The binder covers a mixed surface on its target: a greasy patch made by the packed ends of helices, ringed by charged side chains and short loops. The target is a Cro/Cl family transcriptional regulator from Halieaceae, possibly only one domain of it, and the binder is a 79-residue minibinder. Every structure here is modelled, and every change in binding is read from how a structure prediction model scores the variant's interface, not from an experiment.

Target sequence: MTIEEVLKIWTPARLSEVLGTSIQNVCGWMREDRIPMGRQYELQVKSGGRLQASNFDPERDYLANGQRRGRRQP
Starting binder sequence: MSEKAMRKLRRLLKLLKDLVSQFAELLKNPSPEDREKHREEREVIRSLIEEFEEEIKENPVSEETRKAFEEIKRVFNSL

The predicted pose of the binder on its target:
Amino acid sequence: MTIEEVLKIWTPARLSEVLGTSIQNVCGWMREDRIPMGRQYELQVKSGGRLQASNFDPERDYLANGQRRGRRQP
Amino acid sequence: MSEKAMRKLRRLLKLLKDLVSQFAELLKNPSPEDREKHREEREVIRSLIEEFEEEIKENPVSEETRKAFEEIKRVFNSL
Repeated sequence: MTIEEVLKIWTPARLSEVLGTSIQNVCGWMREDRIPMGRQYELQVKSGGRLQASNFDPERDYLANGQRRGRRQP
Repeated sequence: MSEKAMRKLRRLLKLLKDLVSQFAELLKNPSPEDREKHREEREVIRSLIEEFEEEIKENPVSEETRKAFEEIKRVFNSL
């Protein structure tokens, strides 16, 4: 799940209350677009399954086009 | 400027647009029970504005992006 999907259900303030976490932690997730996996499972349950936990991160995926990871134009 | 920084700035701008719009709707029908949540929501928006401002110091953006950001700040400050 992305933070944008979560914020369609709960405002940041409500989200911090629902999870029992600080508003500063929620802000951090918004900055990085990354919710800790344990929190993602909590939100999956509390959303009745509307949100689904995801461990996939496409930015870590292998770069295509025959080049190997780490090769960039100078 | 990095591609990661540009993606972050675009994401922050979208979040700010959505949050300011949601906040404006909340303030049209304020609930006394939600006053602390309104204060926290204002703090979140302010924090993301500050993050955007820090990021553009090291990663300059287009005039179009800067104008969009300034408009979001103007609307937020009017609330």

In the starting design, two binder helices do the work. On helix 1, Leu19 rests on target Pro12, Arg11 reaches the Met30 and Arg31 backbone, and Arg7 pairs with Glu59. On helix 2, Val44 fills a pocket lined by target Pro12, Ile23, Cys27 and Met30, while Lys37 pairs with Glu17 and Glu51 with Arg31. Each round below mutates the working design, the best one so far. Try to guess each answer before reading on.

**Round 1: Leu19Ala**

What happens if Leu19, the helix 1 side chain resting on target Pro12, is cut back to alanine? The modelled interface deteriorates, and the working design stays as it is. The model no longer places Ala19 with confidence, so there are no new contacts to read. The likely reason is lost size: alanine offers much less greasy surface to Pro12.

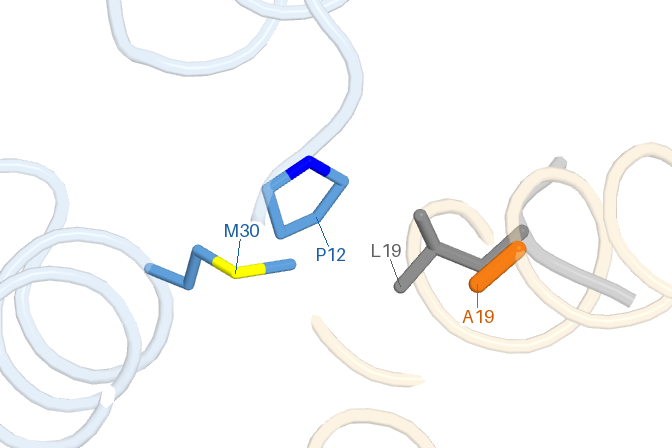
Leu19Ala on the binder, with the old side chain in gray, the new one in orange and target Pro12 and Met30 in blue. Dashes in these pictures mark polar contacts in a single prediction; a bond that most other predictions lack is treated as absent in the text.

**Round 2: Lys67Arg**

Does it matter which positive side chain sits at position 67, on helix 3, where the lysine has no steady contact with the target? Hardly: predicted affinity is about unchanged, and the mutation is not carried forward. Arg67 finds no steady partner either. The salt bridge between binder Glu51 and target Arg31 drops out of this model, yet the score barely notices. Swapping one positive charge for another away from the target probably changes little.

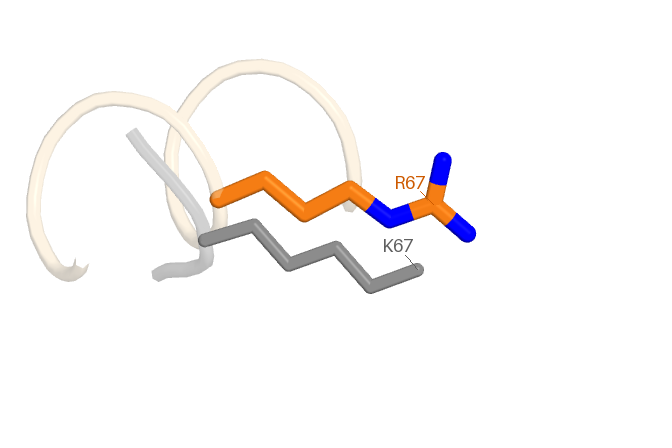
Lys67Arg on the binder, with no target residue close enough to be drawn.

**Round 3: Glu41Asp**

Glu41, on helix 2, lies against target Pro12. Can an acid one carbon shorter do better? The modelled interaction gets much stronger, and Asp41 joins the working design. The new side chain hydrogen-bonds to target Thr11 and to the backbone of Ala13, and also touches Ala13 itself. Nearby, binder Lys37 gains contact with Arg14. A plausible reading is that the shorter acid fits this polar spot, where the longer one only leaned on a proline.

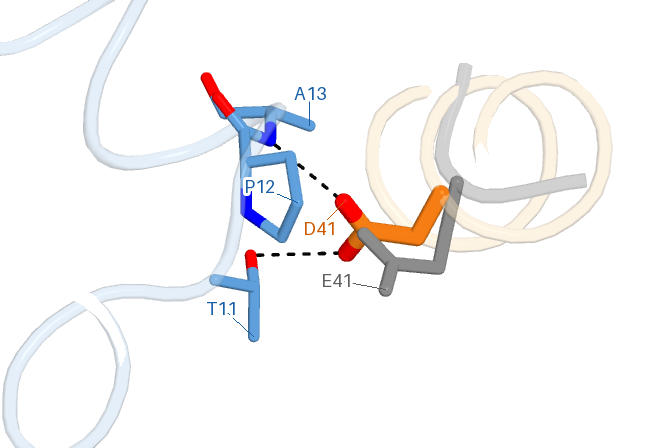
Glu41Asp on the binder, beside target Thr11, Pro12 and Ala13.

**Round 4: Val44Phe**

Val44 sits in the greasy pocket of Pro12, Ile23, Cys27 and Met30. Would a larger aromatic ring fill it better? The calculation disfavors the change, and valine stays. Phe44 still touches Pro12, Ile23 and Cys27 and adds Val26, but it loses Met30. The ring may simply be too bulky for a pocket that valine already suits.

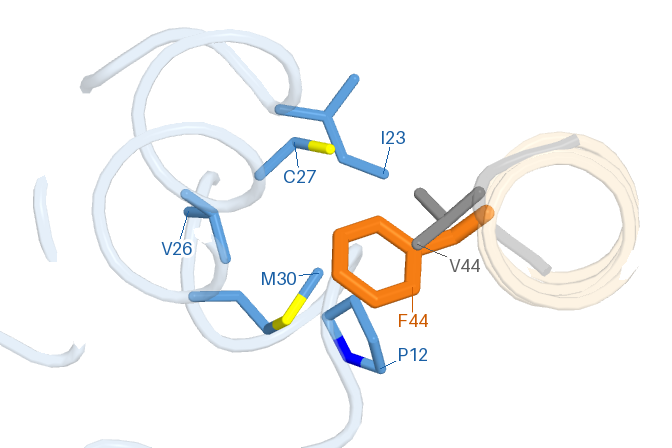
Val44Phe on the binder, among target Pro12, Ile23, Val26, Cys27 and Met30.

**Round 5: Lys14Val/Asp18Ile**

Two charged residues on helix 1 change together. Lys14 only grazes target Glu4, and Asp18 has no steady contact. What do two greasy, branched side chains do in their place? Predicted affinity rises, and both mutations enter the working design. Val14 now rests on Glu4, Ile18 covers Glu4, Leu7 and Lys8, and the unchanged Leu19 reaches Leu7 as well. Glu51 loses some contact with Arg31. The gain probably comes from added greasy contact, but the pair was tested together, so neither mutation can claim it alone.

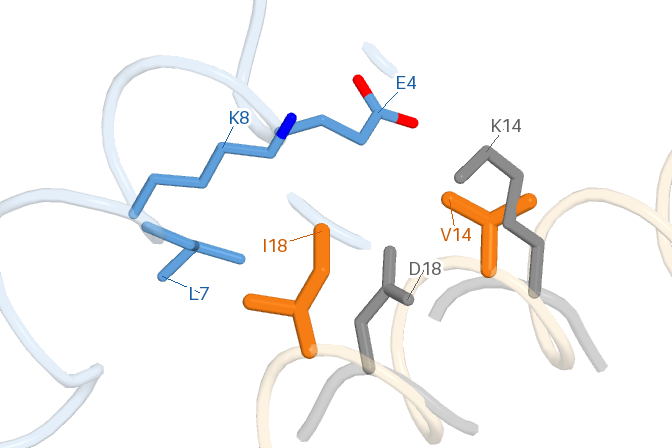
Lys14Val and Asp18Ile on the binder, facing target Glu4, Leu7 and Lys8.

**Round 6: Asp41Glu/Glu51Lys**

Here Asp41, with its hydrogen bonds to Thr11 and the Ala13 backbone, goes back to glutamate, while Glu51, which pairs with target Arg31, becomes lysine. Can the interface absorb both? It is computed to be highly unfavorable, and the working design is kept. Neither new side chain is placed with confidence. Lysine would bring a positive charge towards positive Arg31, a likely problem, but the round cannot divide the damage between the two sites.

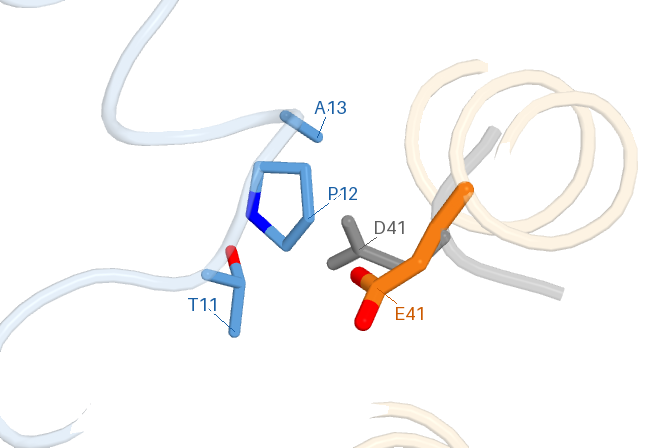
Asp41Glu on the binder, beside target Thr11, Pro12 and Ala13.

**Round 7: Arg7Asp**

Arg7 paired with target Glu59 in the starting design, but in the working design it has no steady contact. Does reversing its charge matter? The modelled interface holds about level, and arginine stays. Asp7 touches nothing steadily either, which fits the flat result: neither side chain is doing much here.

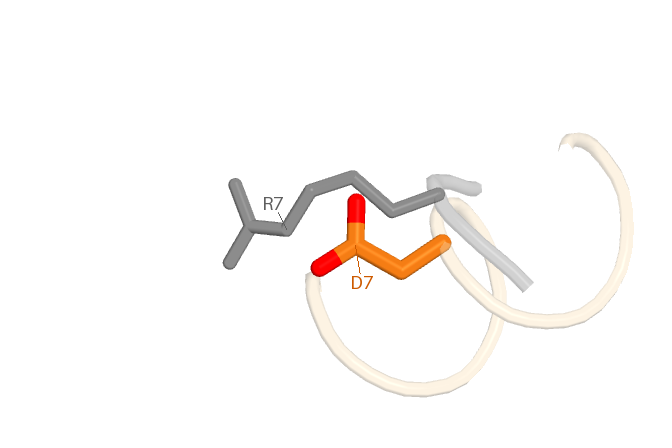
Arg7Asp on the binder, with no target residue close enough to be drawn.

**Round 8: Gln22Tyr/Asp41Val**

Gln22, on helix 1, hydrogen-bonds to the backbone of target Leu7 and touches Thr11. Asp41 holds Thr11 and the Ala13 backbone. What if tyrosine and valine replace them? The modelled interaction gets far weaker, and neither mutation is kept. The model gives no trustworthy position for either residue. Valine cannot make the side-chain hydrogen bonds of aspartate, which may be part of the cost, though the tyrosine could share the blame.

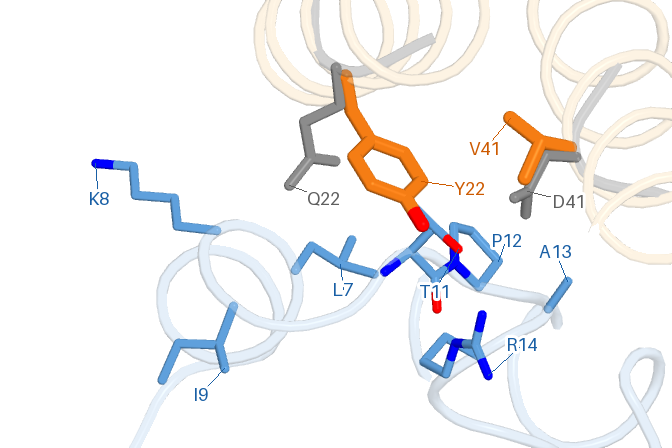
Gln22Tyr and Asp41Val laid onto the earlier design's pose, around target Leu7, Lys8, Ile9, Thr11, Pro12, Ala13 and Arg14.

**Round 9: Lys37Tyr/Val44Ala**

Lys37 pairs with target Glu17 and lies along Ala13 and Arg14, close to the latter's like charge. Val44 fills its greasy pocket. Can a neutral ring and a smaller side chain take over? Predicted affinity falls steeply, and the working design stands. Tyr37 keeps its neighbors and trades the salt bridge for a hydrogen bond to Glu17. Ala44 keeps only Pro12, losing Ile23, Cys27 and Met30, and Ile18 lets go of Glu4, Leu7 and Lys8. The emptied pocket is a reasonable suspect, but the two mutations are not separated.

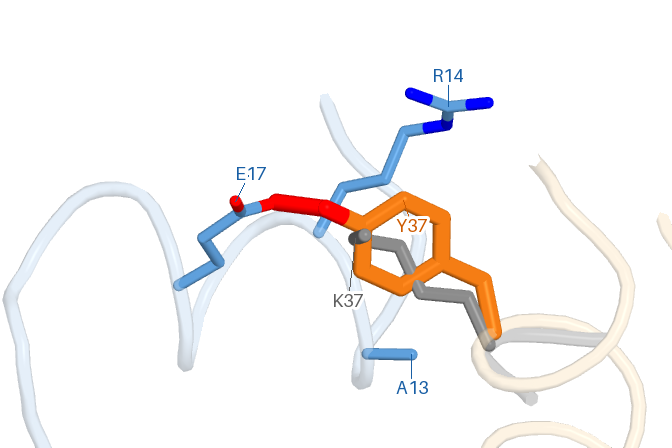
Lys37Tyr on the binder, beside target Ala13, Arg14 and Glu17.

**Round 10: Leu19Pro/Leu26Tyr**

Leu19 now touches both Leu7 and Pro12, while Leu26, further along helix 1, only brushes Thr11. How does the helix take a proline and a tyrosine? The calculation strongly disfavors the pair, and both leucines remain. Neither replacement is confidently placed. Proline tends to disrupt helices, so it may be the larger fault, though the tyrosine's share is unknown.

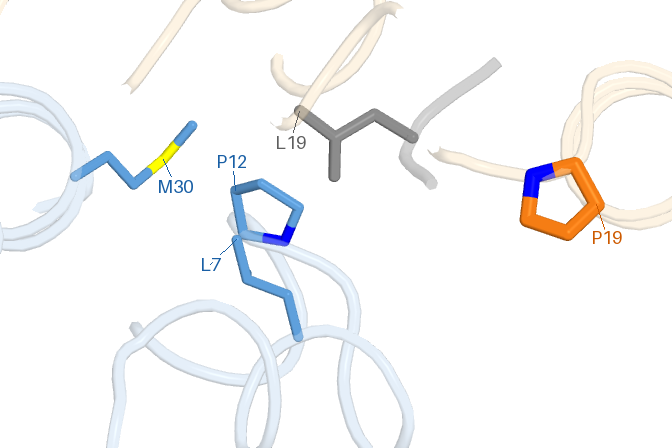
Leu19Pro laid onto the earlier design's pose, near target Leu7, Pro12 and Met30.

**Round 11: Asp41Ile/Leu48Asp**

This round swaps characters on helix 2: polar Asp41 becomes greasy, and greasy Leu48, lightly touching Met30 and Arg31, becomes acidic. Does the target accept the exchange? The modelled interface deteriorates severely, so nothing is carried forward. The model is unsure of both new residues. Isoleucine, like valine, cannot replace aspartate's hydrogen bonds, but the contribution of Leu48Asp stays unresolved.

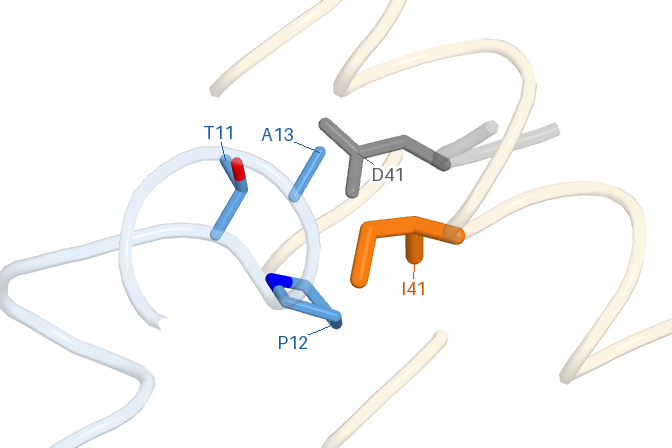
Asp41Ile laid onto the earlier design's pose, beside target Thr11, Pro12 and Ala13.

**Round 12: Glu40Trp**

Glu40, on helix 2, makes only slight contact with target Ala13 and Ile23. Could a large aromatic side chain gain more from this edge? It is computed to be unfavorable, and glutamate stays. Trp40 still only grazes Ala13. Elsewhere, Ile18 loses Leu7 and Lys8, and binder Asp34 loses its salt bridge with Arg14, while Glu51 regains contact with Arg31. Perhaps the bulk disturbs its surroundings without earning contacts of its own.

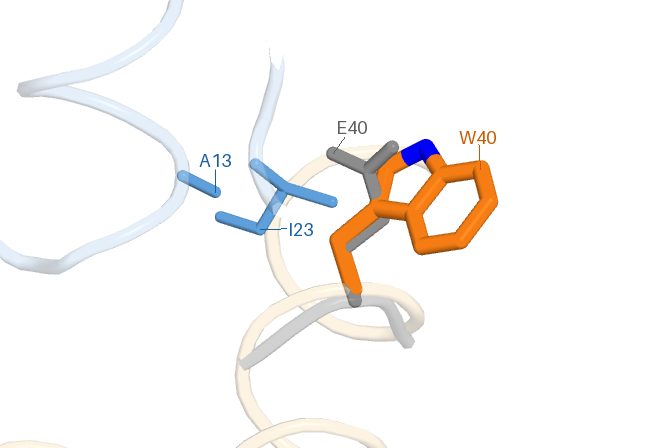
Glu40Trp on the binder, near target Ala13 and Ile23.

**Round 13: Asp41Tyr**

Now position 41 is changed alone. Tyrosine has a hydroxyl group, so can it stand in for the aspartate that bonds to Thr11 and the Ala13 backbone? No: predicted affinity drops sharply, and Asp41 is retained. Tyr41 has no reliable placement. Its bulk and missing negative charge are the likely obstacles at a site that suits a short acid.

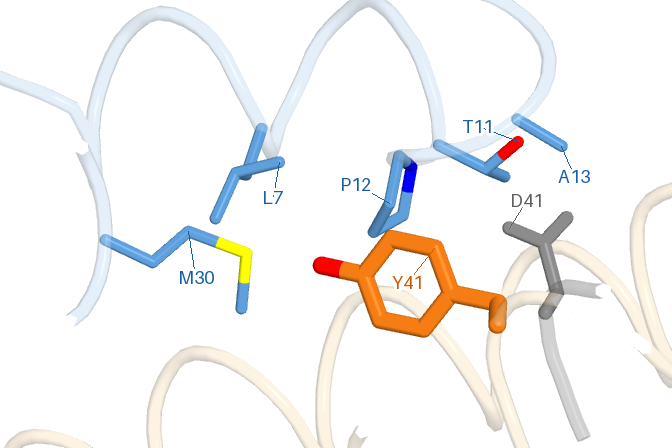
Asp41Tyr laid onto the earlier design's pose, near target Leu7, Thr11, Pro12, Ala13 and Met30.

**Round 14: Arg7Tyr**

Arg7 still has no steady contact. What might an aromatic side chain do there? The modelled interaction gets stronger, and Tyr7 enters the working design. It hydrogen-bonds to target Asp33 and the Glu59 backbone, and lies against Asp33, Pro58, Glu59 and Tyr62. Binder Met6 also picks up Arg71, Arg72 and Pro74. Tyrosine probably works because it pairs a broad ring with a polar hydroxyl.

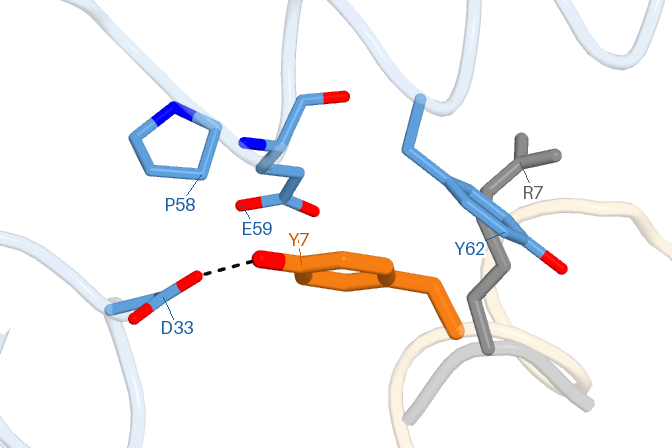
Arg7Tyr, with the old binder laid onto the new pose, near target Asp33, Pro58, Glu59 and Tyr62.

**Round 15: Lys8Leu**

Lys8, next door, has no steady contact with the target. Is it therefore free to become leucine? The calculation disfavors this heavily, and lysine stays. Leu8 is not confidently placed, and the contacts do not explain so large a fall.

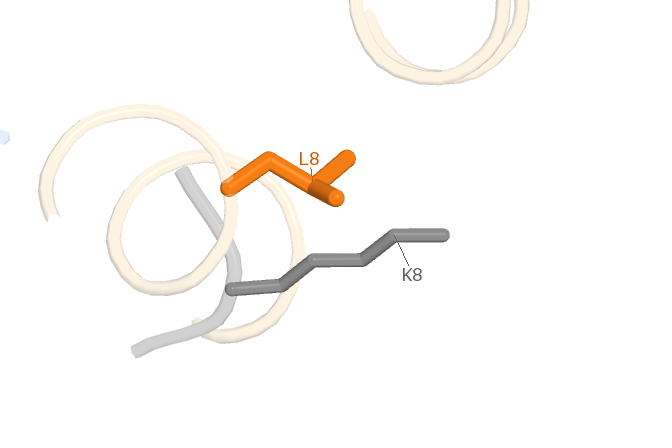
Lys8Leu laid onto the earlier design's pose, with no target residue close enough to be drawn.

**Round 16: Tyr7Arg/Thr65Ile**

Tyr7 returns to arginine, giving up its contacts with Asp33, Pro58, Glu59 and Tyr62. Thr65, on helix 3, hydrogen-bonds to the backbone of target Pro74 and becomes isoleucine. Do these contacts matter? The modelled interface gets worse, and the working design is unchanged. Neither new residue holds a steady contact, and Met6 loses Arg71, Arg72 and Pro74. Lost polar and aromatic contacts fit the result, without showing which mutation costs more.

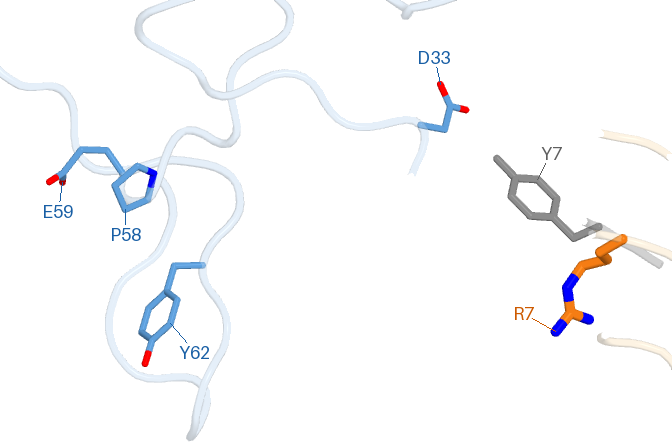
Tyr7Arg on the binder, near target Asp33, Pro58, Glu59 and Tyr62.

**Round 17: Glu3Ile/Leu19Met**

Glu3, near the start of helix 1, touches target Gly66, and Leu19 touches Leu7 and Pro12. Do two greasy replacements add anything? Predicted affinity stays roughly where it was, and neither is adopted. Ile3 spreads over Tyr62, Leu63, Gly66 and Gln67, and Met19 trades Leu7 for Met30. Against that, Met6 loses Arg71 and Pro74, and Thr65 loses its bond to the Pro74 backbone. Gains and losses may offset each other.

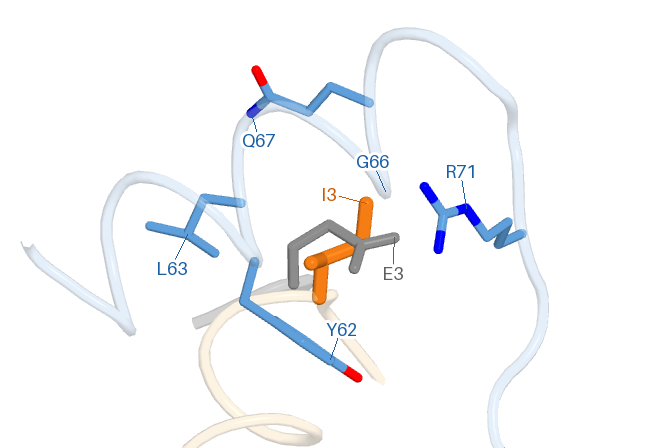
Glu3Ile on the binder, near target Tyr62, Leu63, Gly66, Gln67 and Arg71.

**What this target wants from a binder**

The best design overall is the starting one with Arg7Tyr, Lys14Val, Asp18Ile and Glu41Asp, and its modelled interface is far better than the one it began with.

Final binder sequence: MSEKAMYKLRRLLVLLKILVSQFAELLKNPSPEDREKHREDREVIRSLIEEFEEEIKENPVSEETRKAFEEIKRVFNSL

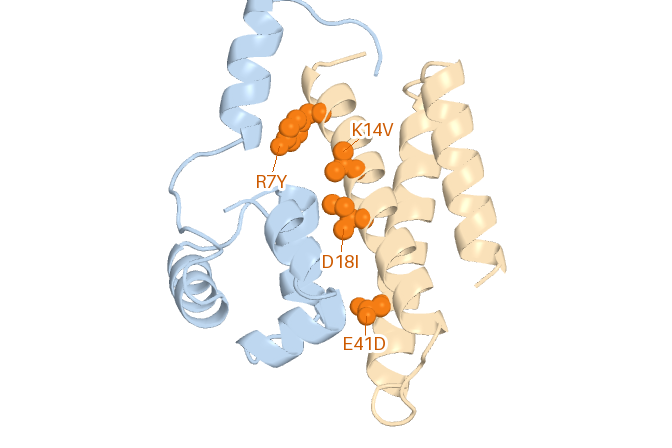
The whole final complex, with the target in pale blue, the binder in pale orange and the side chains that differ from the start as orange spheres.

The predictions favor a short acid at position 41, facing Thr11 and the Ala13 backbone. Glutamate is much weaker there in the direct comparison, and tyrosine fails alone; valine and isoleucine also fare badly, though only in company. Position 44 wants a mid-sized greasy side chain for the pocket of Pro12, Ile23, Cys27 and Met30: phenylalanine is worse, and alanine fails alongside another mutation. Position 19 wants greasy length against Pro12. Alanine is too small, methionine seems tolerable, and proline is best avoided.

Tyrosine suits position 7, beside Asp33, Pro58, Glu59 and Tyr62, where arginine and aspartate find no steady hold in the later designs. Greasy side chains at 14 and 18 help as a pair against Glu4, Leu7 and Lys8. Keeping Lys37 opposite Glu17 and Glu51 opposite Arg31 is sensible charge matching, though neither has been tested alone.

Finally, the predictions advise against bulk at position 40, and against assuming that a residue without contacts is free to change: position 67 accepts a like-for-like swap, but Lys8 does not accept leucine.